The binder covers a largely hydrophobic surface of NTF2-related export protein 2 (isoform 3), where several β-strands form a floor bordered by helices, with charged side chains around the rim. It is an 88-residue minibinder that lays its second helix across this floor and its third along a strand at the edge.

Target sequence: MDKRRHALVRLYLDKATLIWNGNVVTGLEALANFFEMLPSSEFQINMLDCQPVHEQATQCQTTVLVVTSGVVKFDGNKQHFFNQNFLLTAQSTPNSTVWKIASDCFRFQDWASI

Starting binder sequence: LRREVERIFRQIISQLDEFGPGEPPSSMFVKRLFVVLAAALPGAAPSERRQRRISRLTLRSYQRVRREGRSKRNFVRHLRRLKREILN

Here is the predicted structure of the unmutated complex.
Amino acid sequence: MDKRRHALVRLYLDKATLIWNGNVVTGLEALANFFEMLPSSEFQINMLDCQPVHEQATQCQTTVLVVTSGVVKFDGNKQHFFNQNFLLTAQSTPNSTVWKIASDCFRFQDWASI
Amino acid sequence: LRREVERIFRQIISQLDEFGPGEPPSSMFVKRLFVVLAAALPGAAPSERRQRRISRLTLRSYQRVRREGRSKRNFVRHLRRLKREILN
């Protein structure tokens, strides 16, 4: 059993949506298959910002936007500039709060080859 | 602040329990865990200035893990360092 795929998907909500360069992937099974298809990657995050989303926009669910940008290499060959934005929600349980990814939007920003 | 930060880090570090010897977490997993930290930790802080400091420290910690390797031991060590930096 590939624990890397299962561990990654567990960080996402059941109905989470990933948009990858305009391609939509929804739900844990589709996400797991998508991550399995990707070659291995090495990320370098150069910038990270986070911003709470006003509760009126989220039906009182605690939600945070996290914006990341930087460089990624796939298979150790090509570098791509990227932007990747996440919406994360806090899920209350009787004894804890669990944060999960609700939205994941990734796009290459390659206006110059590296 | 302290109790909330301690709980967040305990939960994050426990997510590394699924990784066995010789199989480090992937770059995508490490990024997602740091994204979770970036989302969760500022809510424990009392001010926007403190929140921005937490975001900066979180990114710095990610870059240390990326630079030094993603082994479970190195990852946990840097997460504990980040916790100490936030609590100071």
């Amino acid at each position: 059993m590939d624990k890397r795929r299962h561990a990654l998907v567990r960080l996402y909500l059941d109905k989470a949506t990933l948009i990858w360069n305009g391609n939509v992937v929804t739900g844990l099974e589709a996400l797991a298959n998508f991550f399995e298809m990707l070659p291995s990657s090495e990320f370098q995050i150069n910038m990270l910002d986070c911003q709470p989303v006003h509760e009126q926009a989220t039906q009182c669910q605690t939600t945070v936007l996290v914006v990341t940008s930087g460089v990624v290499k796939f298979d150790g060959n090509k570098q791509h500039f990227f932007n990747q934005n996440f919406l994360l929600t806090a899920q209350s349980t009787p004894n804890s709060t669990v944060w999960k990814i609700a939205s994941d939007c990734f796009r290459f920003q390659d206006w110059a080859s590296i | 602040l302290r109790r909330e930060v301690e709980r967040i880090f305990r939960q994050i570090i426990s997510q590394l329990d699924e990784f066995g010897p010789g199989e480090p977490p992937s770059s995508m997993f490490v990024k997602r865990l740091f994204v979770v930290l970036a989302a969760a930790l500022p809510g424990a802080a009392p001010s926007e200035r403190r929140q921005r400091r937490i975001s900066r420290l979180t990114l710095r910690s990610y870059q240390r893990v990326r630079r030094e390797g993603r082994s479970k031991r190195n990852f946990v060590r840097h997460l504990r360092r980040l916790k100490r930096e936030i609590l100071n």

All structures and outcomes here are computed predictions, and none has been tested by experiment. Each trial makes substitutions in the parent sequence, meaning the best binder up to that point.

The first trial, Y62R, is far inferior by the score. The tyrosine, on helix 3, rests against target I45 and hydrogen bonds to the backbone of target F43. With arginine, the binder cannot be placed reliably, so there are no new contacts to read. A flexible, charged chain is probably a poor replacement for a ring that both packs and positions a hydroxyl.

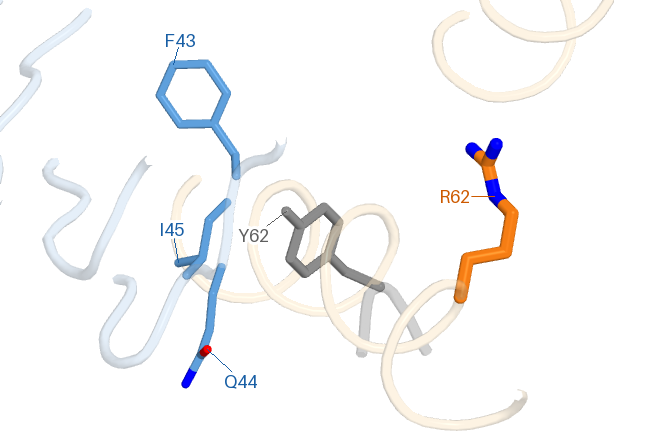
Y62R is laid onto the parent's pose beside target F43, Q44 and I45, with the old side chain gray, the new one orange and target residues blue. Dashes in these pictures mark polar contacts in a single prediction; only those that persist from model to model count as bonds in the text.

E18G leaves the score about where it was. This loop glutamate forms a salt bridge with target R10, whereas glycine only grazes target K3, and binder E23 also lets go of target R4. These peripheral ion pairs seem to contribute little, perhaps because water competes for them.

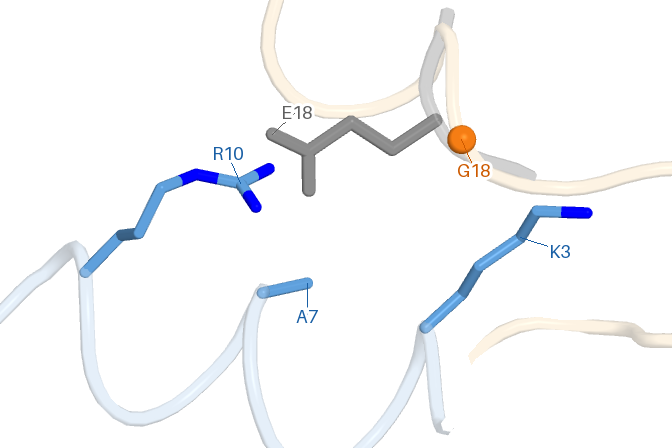
E18G is shown with target K3, A7 and R10.

By the score, A40N is inferior. The alanine on helix 2 lies against target W99, and asparagine keeps that contact while adding a hydrogen bond to it. The bond may not repay the cost of desolvating a larger, polar side chain, and asparagine is also a poorer helix former.

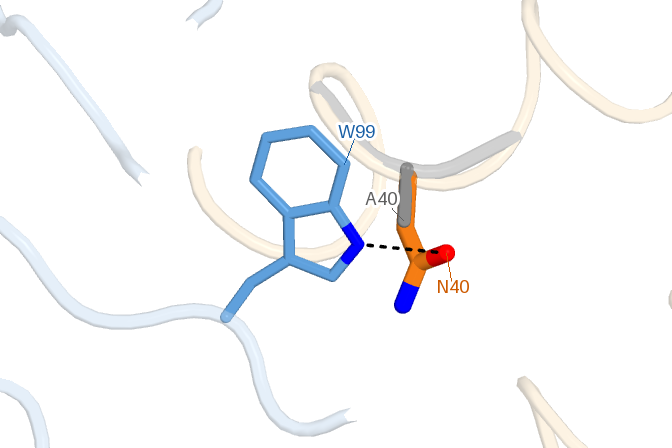
A40N is shown beside target W99.

P24L makes no appreciable difference. The loop proline only brushes target R4, and leucine finds no lasting partner, so its hydrophobic surface goes unused. Binder E23 stops packing against target R4, at no evident cost.

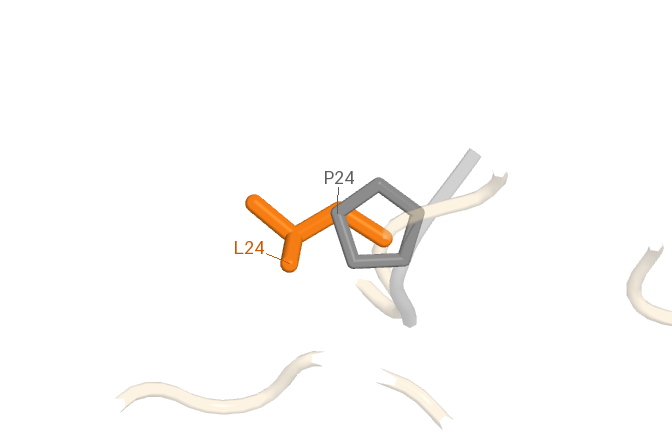
P24L is shown with no target residue near enough to draw.

E18I likewise scores level with the parent sequence. Isoleucine exchanges the salt bridge to target R10 for nonpolar contact with target K3 and A7, apparently an even trade.

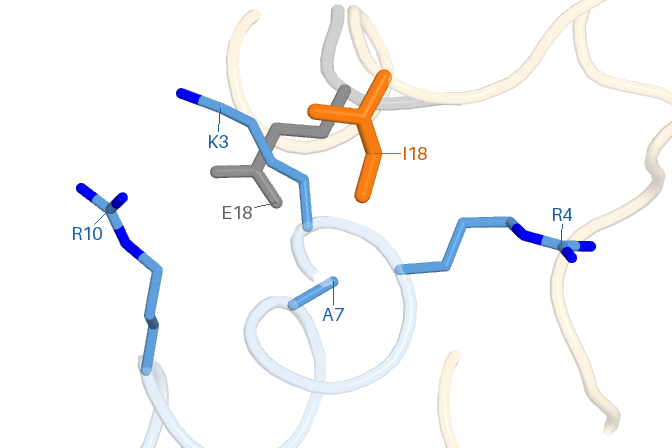
E18I is shown with target K3, R4, A7 and R10.

Together, A38G and A40V are far inferior by the score. The two helix 2 alanines touch target L48 and W99 respectively, and the variant has no dependable placement. Glycine could loosen the helix and a branched valine could crowd the tryptophan, but this trial cannot divide the blame.

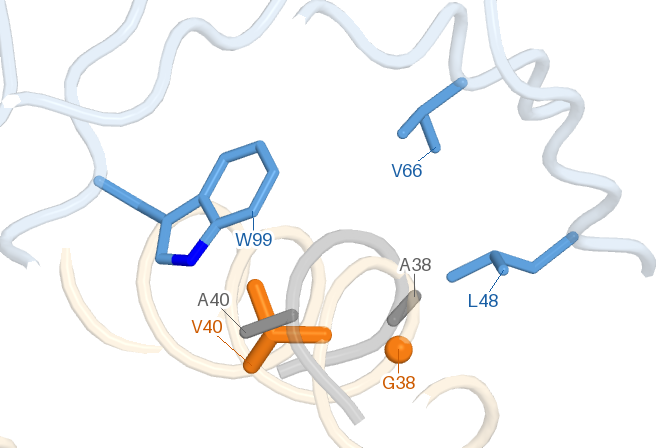
A38G and A40V are shown with target L48, V66 and W99.

K31V is superior by the score and enters the parent sequence. The lysine reaches from helix 2 in among target F43, I45, F82 and F86, hydrogen bonding to target T68 and Q84. Valine keeps only the contacts with F43 and I45. The likely explanation is that burying a charge among these hydrophobic residues costs more than its hydrogen bonds return. Elsewhere, binder Q11 gains a hydrogen bond to target S96 and binder Y62 one to the backbone of target I45, while packing is lost between binder E23 and target R4 and between binder R32 and target L11.

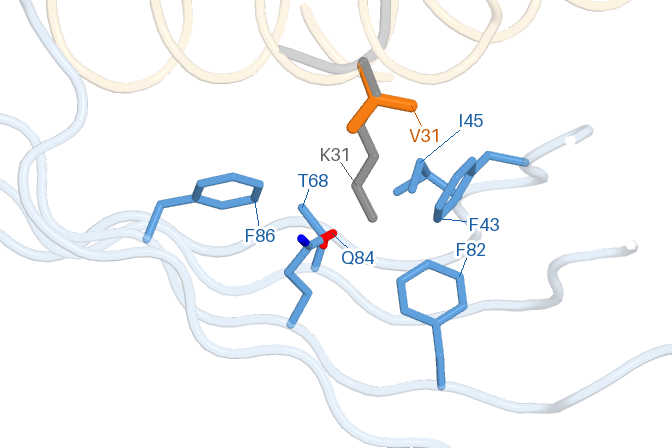
K31V is shown among target F43, I45, T68, F82, Q84 and F86.

Combining Q11E with P24E does not appreciably move the score. The glutamine on helix 1 hydrogen bonds to target S96 and the backbone of target T97, whereas neither new glutamate settles on the target. The bond from binder Y62 to target I45 also goes, suggesting that these recently acquired hydrogen bonds are dispensable.

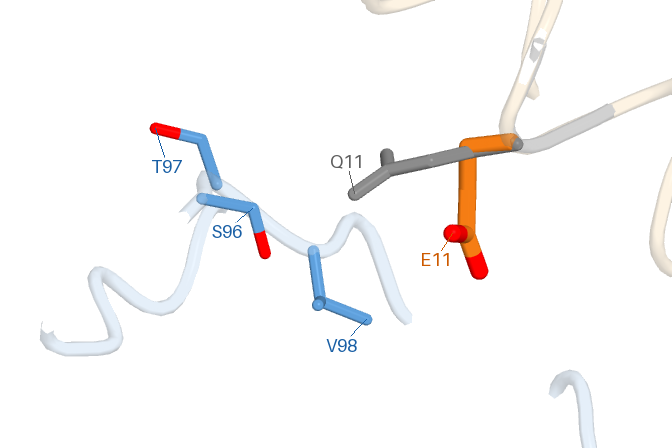
Q11E is shown with target S96, T97 and V98.

E18D is neutral by the score. Aspartate is a methylene shorter but still pairs with target R10, preserving the chemistry at the rim.

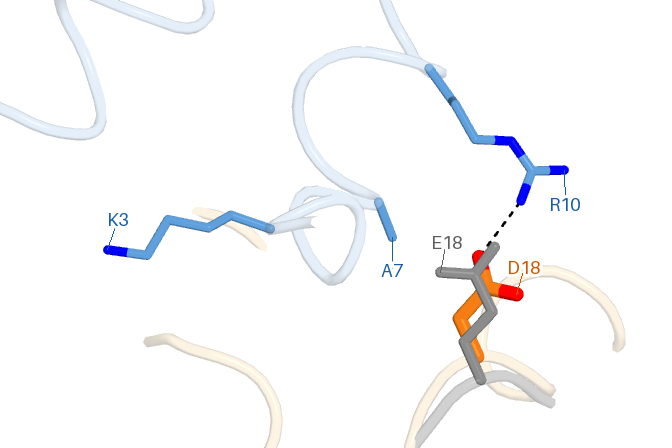
E18D is shown with target K3, A7 and R10.

The pair L1S and R32H proves superior by the score, and both substitutions are carried forward. Binder position 1 has no persistent target contact as either residue. On helix 2, the arginine lies against target L8, F86 and I101, hydrogen bonds to target Y12 and forms a salt bridge with target D104. Histidine gives up I101 and the salt bridge, retains the rest and also packs against Y12. A compact, mostly neutral ring may suit this aromatic pocket better, although neither substitution is tested alone.

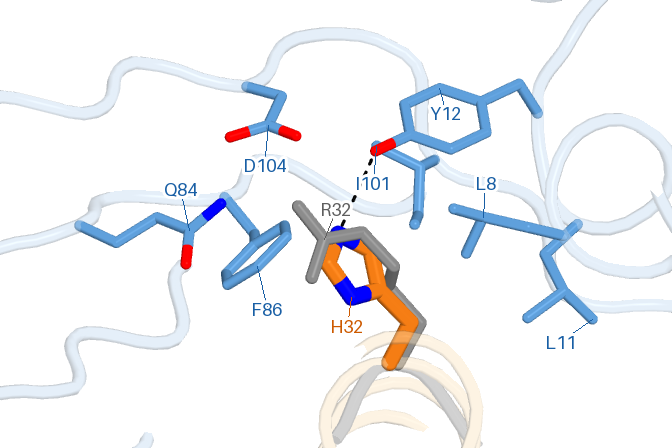
R32H is shown among target residues including L8, Y12, F86, I101 and D104.

Repeated on this new parent sequence, E18D again scores about the same. The salt bridge to target R10 survives, and an added contact with target K3 brings no visible benefit.

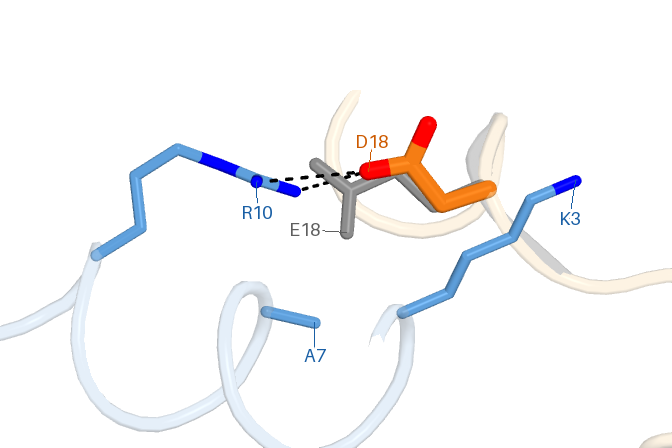
E18D is shown in this background with target K3, A7 and R10.

R66Q is on a par with the parent sequence. The helix 3 arginine leans on target Q44, while glutamine instead hydrogen bonds to the backbone of target F43. Binder E18 also meets target A7, and binder E23 pairs with target R4. Either polar side chain appears adequate along this strand.

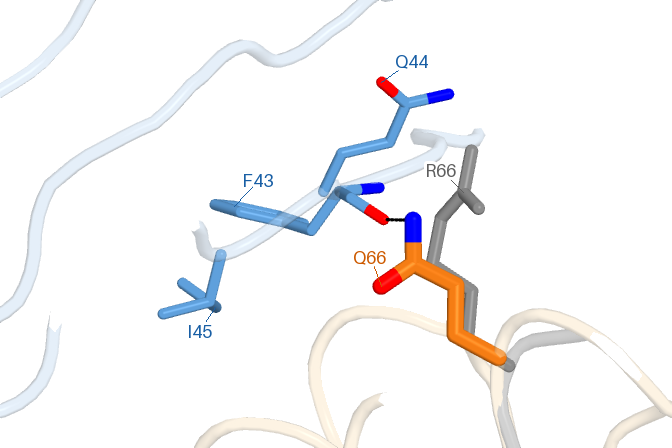
R66Q is shown with target F43, Q44 and I45.

With L59F the score is essentially unchanged. The leucine on helix 3 covers target I45, M47 and L48, and phenylalanine extends this to target N46. Other contacts come and go, with binder V31 and Y62 both losing their hold on target F43, so the extra coverage may be offset nearby.

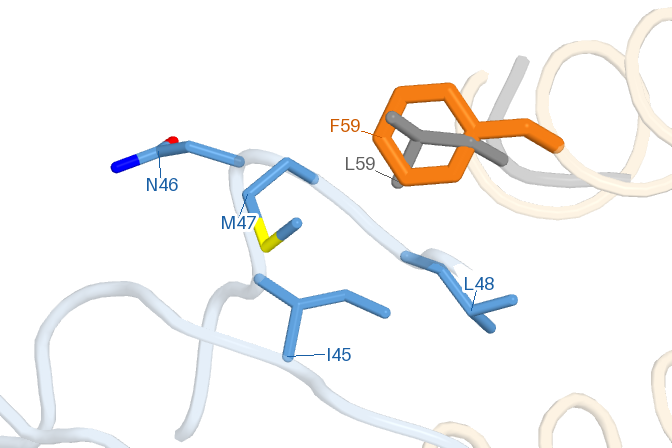
L59F is shown against target I45, N46, M47 and L48.

E18T with R66K also comes out even. Threonine gives up the salt bridge to target R10 and only skims the surface. Lysine keeps the contact with target Q44, pairs with target E42, and both touches target F43 and bonds to its backbone. The two could cancel, but the earlier single substitutions suggest that both positions are simply tolerant.

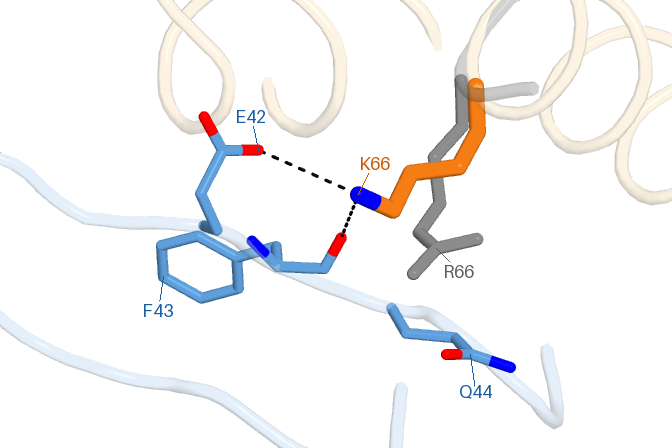
R66K is shown with target E42, F43 and Q44.

The score hardly responds to Q11D with A38L. Aspartate loses the glutamine's hydrogen bonds to target S96 and T97, while leucine extends the alanine's contact with target L48 to target C50. Binder T58 now meets target L48 and binder L59 leaves target M47, so the added bulk seems to redistribute packing without improving it.

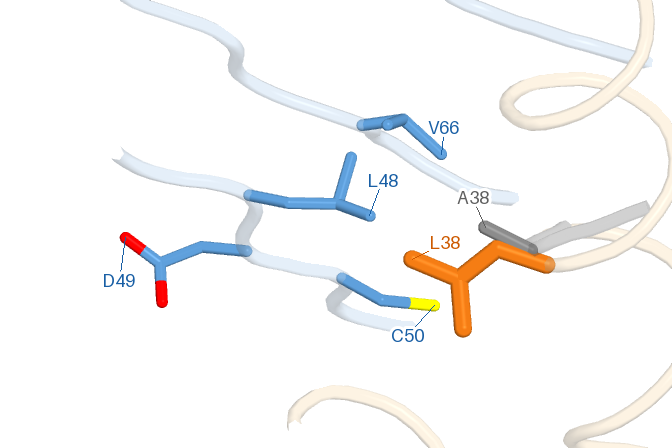
A38L is shown with target L48, D49, C50 and V66.

H32Y is inferior by the score, and by a wide margin. Histidine nestles among target L8, Y12 and F86, but tyrosine holds no stable contact and the whole binder shifts. Binder S27 comes away from target E42 and F43, and binder M28 from target F35, while new contacts form at target W99 and P52. The pocket accepts flexible arginine and compact histidine, so the larger rigid ring probably does not fit.

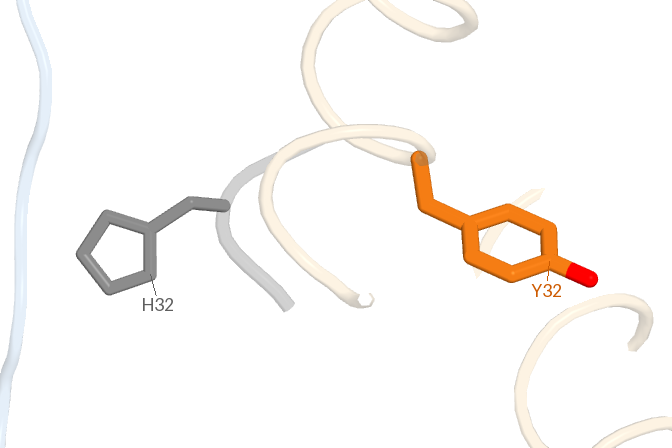
H32Y is shown with the old binder laid onto the new pose and no target residue near enough to draw.

L59Y roughly ties with the parent sequence. Tyrosine keeps target I45 and M47, trades target L48 for N46, and hydrogen bonds to the N46 backbone. As with phenylalanine, binder V31 and Y62 lose contacts with target F43, again suggesting that an aromatic ring here gains locally at its neighbours' expense.

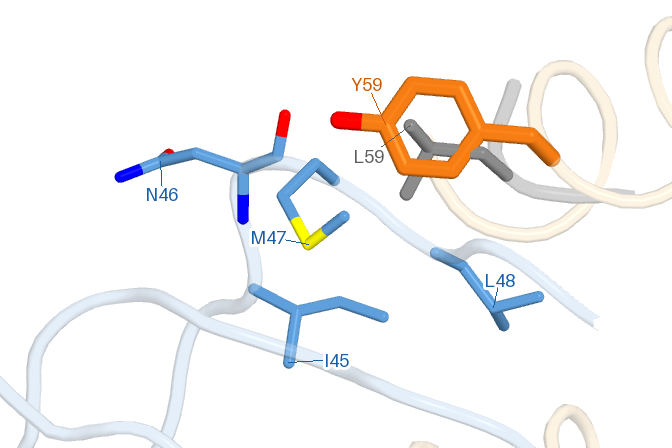
L59Y is shown against target I45, N46, M47 and L48.

By the score, P42V is superior, and it is kept. The proline on helix 2 touches only target C50, whereas valine fits against target C50, P52 and V64. Binder V36 also gains target W99 and I101, although binder A38 leaves target L48. Fuller coverage of this hydrophobic patch is a plausible cause, and removing proline's backbone constraint may help the helix seat itself.

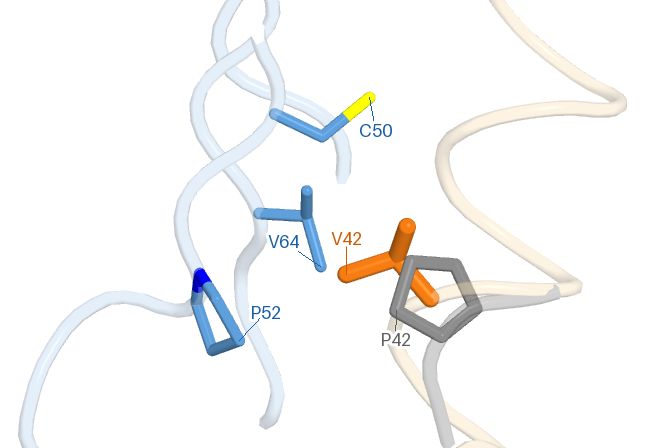
P42V is shown with target C50, P52 and V64.

The best design of the series therefore carries L1S, K31V, R32H and P42V. It is far superior to the start by the score, and its interface is predicted with confidence.

Final binder sequence: SRREVERIFRQIISQLDEFGPGEPPSSMFVVHLFVVLAAALVGAAPSERRQRRISRLTLRSYQRVRREGRSKRNFVRHLRRLKREILN

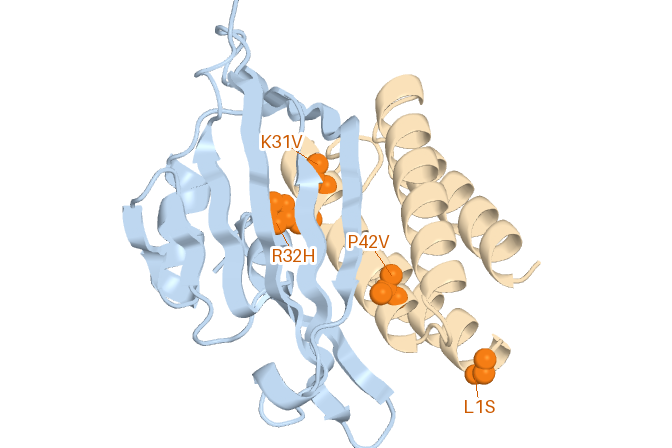
The final complex is shown with the target pale blue, the binder pale orange and the side chains that differ from the start as orange spheres.

Against this target, the predictions favor a mostly nonpolar face on helix 2. Binder M28 and F29 cover the region around target L8, while V35, V36 and A39 gather around target L88. They prefer valine to lysine at binder position 31, valine to proline at 42, and alanine to asparagine at 40, against target W99. Histidine suits position 32 beside target Y12, though its advantage over arginine is seen only alongside L1S. On helix 3 they favor keeping Y62, whose ring and hydroxyl engage the strand bearing target F43 and I45, while position 59 accepts leucine or an aromatic residue. Binder positions 11, 18, 24 and 66 tolerate the substitutions tried, and extra polar contacts at the rim bring no predicted gain. The things to avoid are a charged side chain at 31 or 62, a bulky ring at 32, a polar amide at 40, and glycine at 38 combined with valine at 40.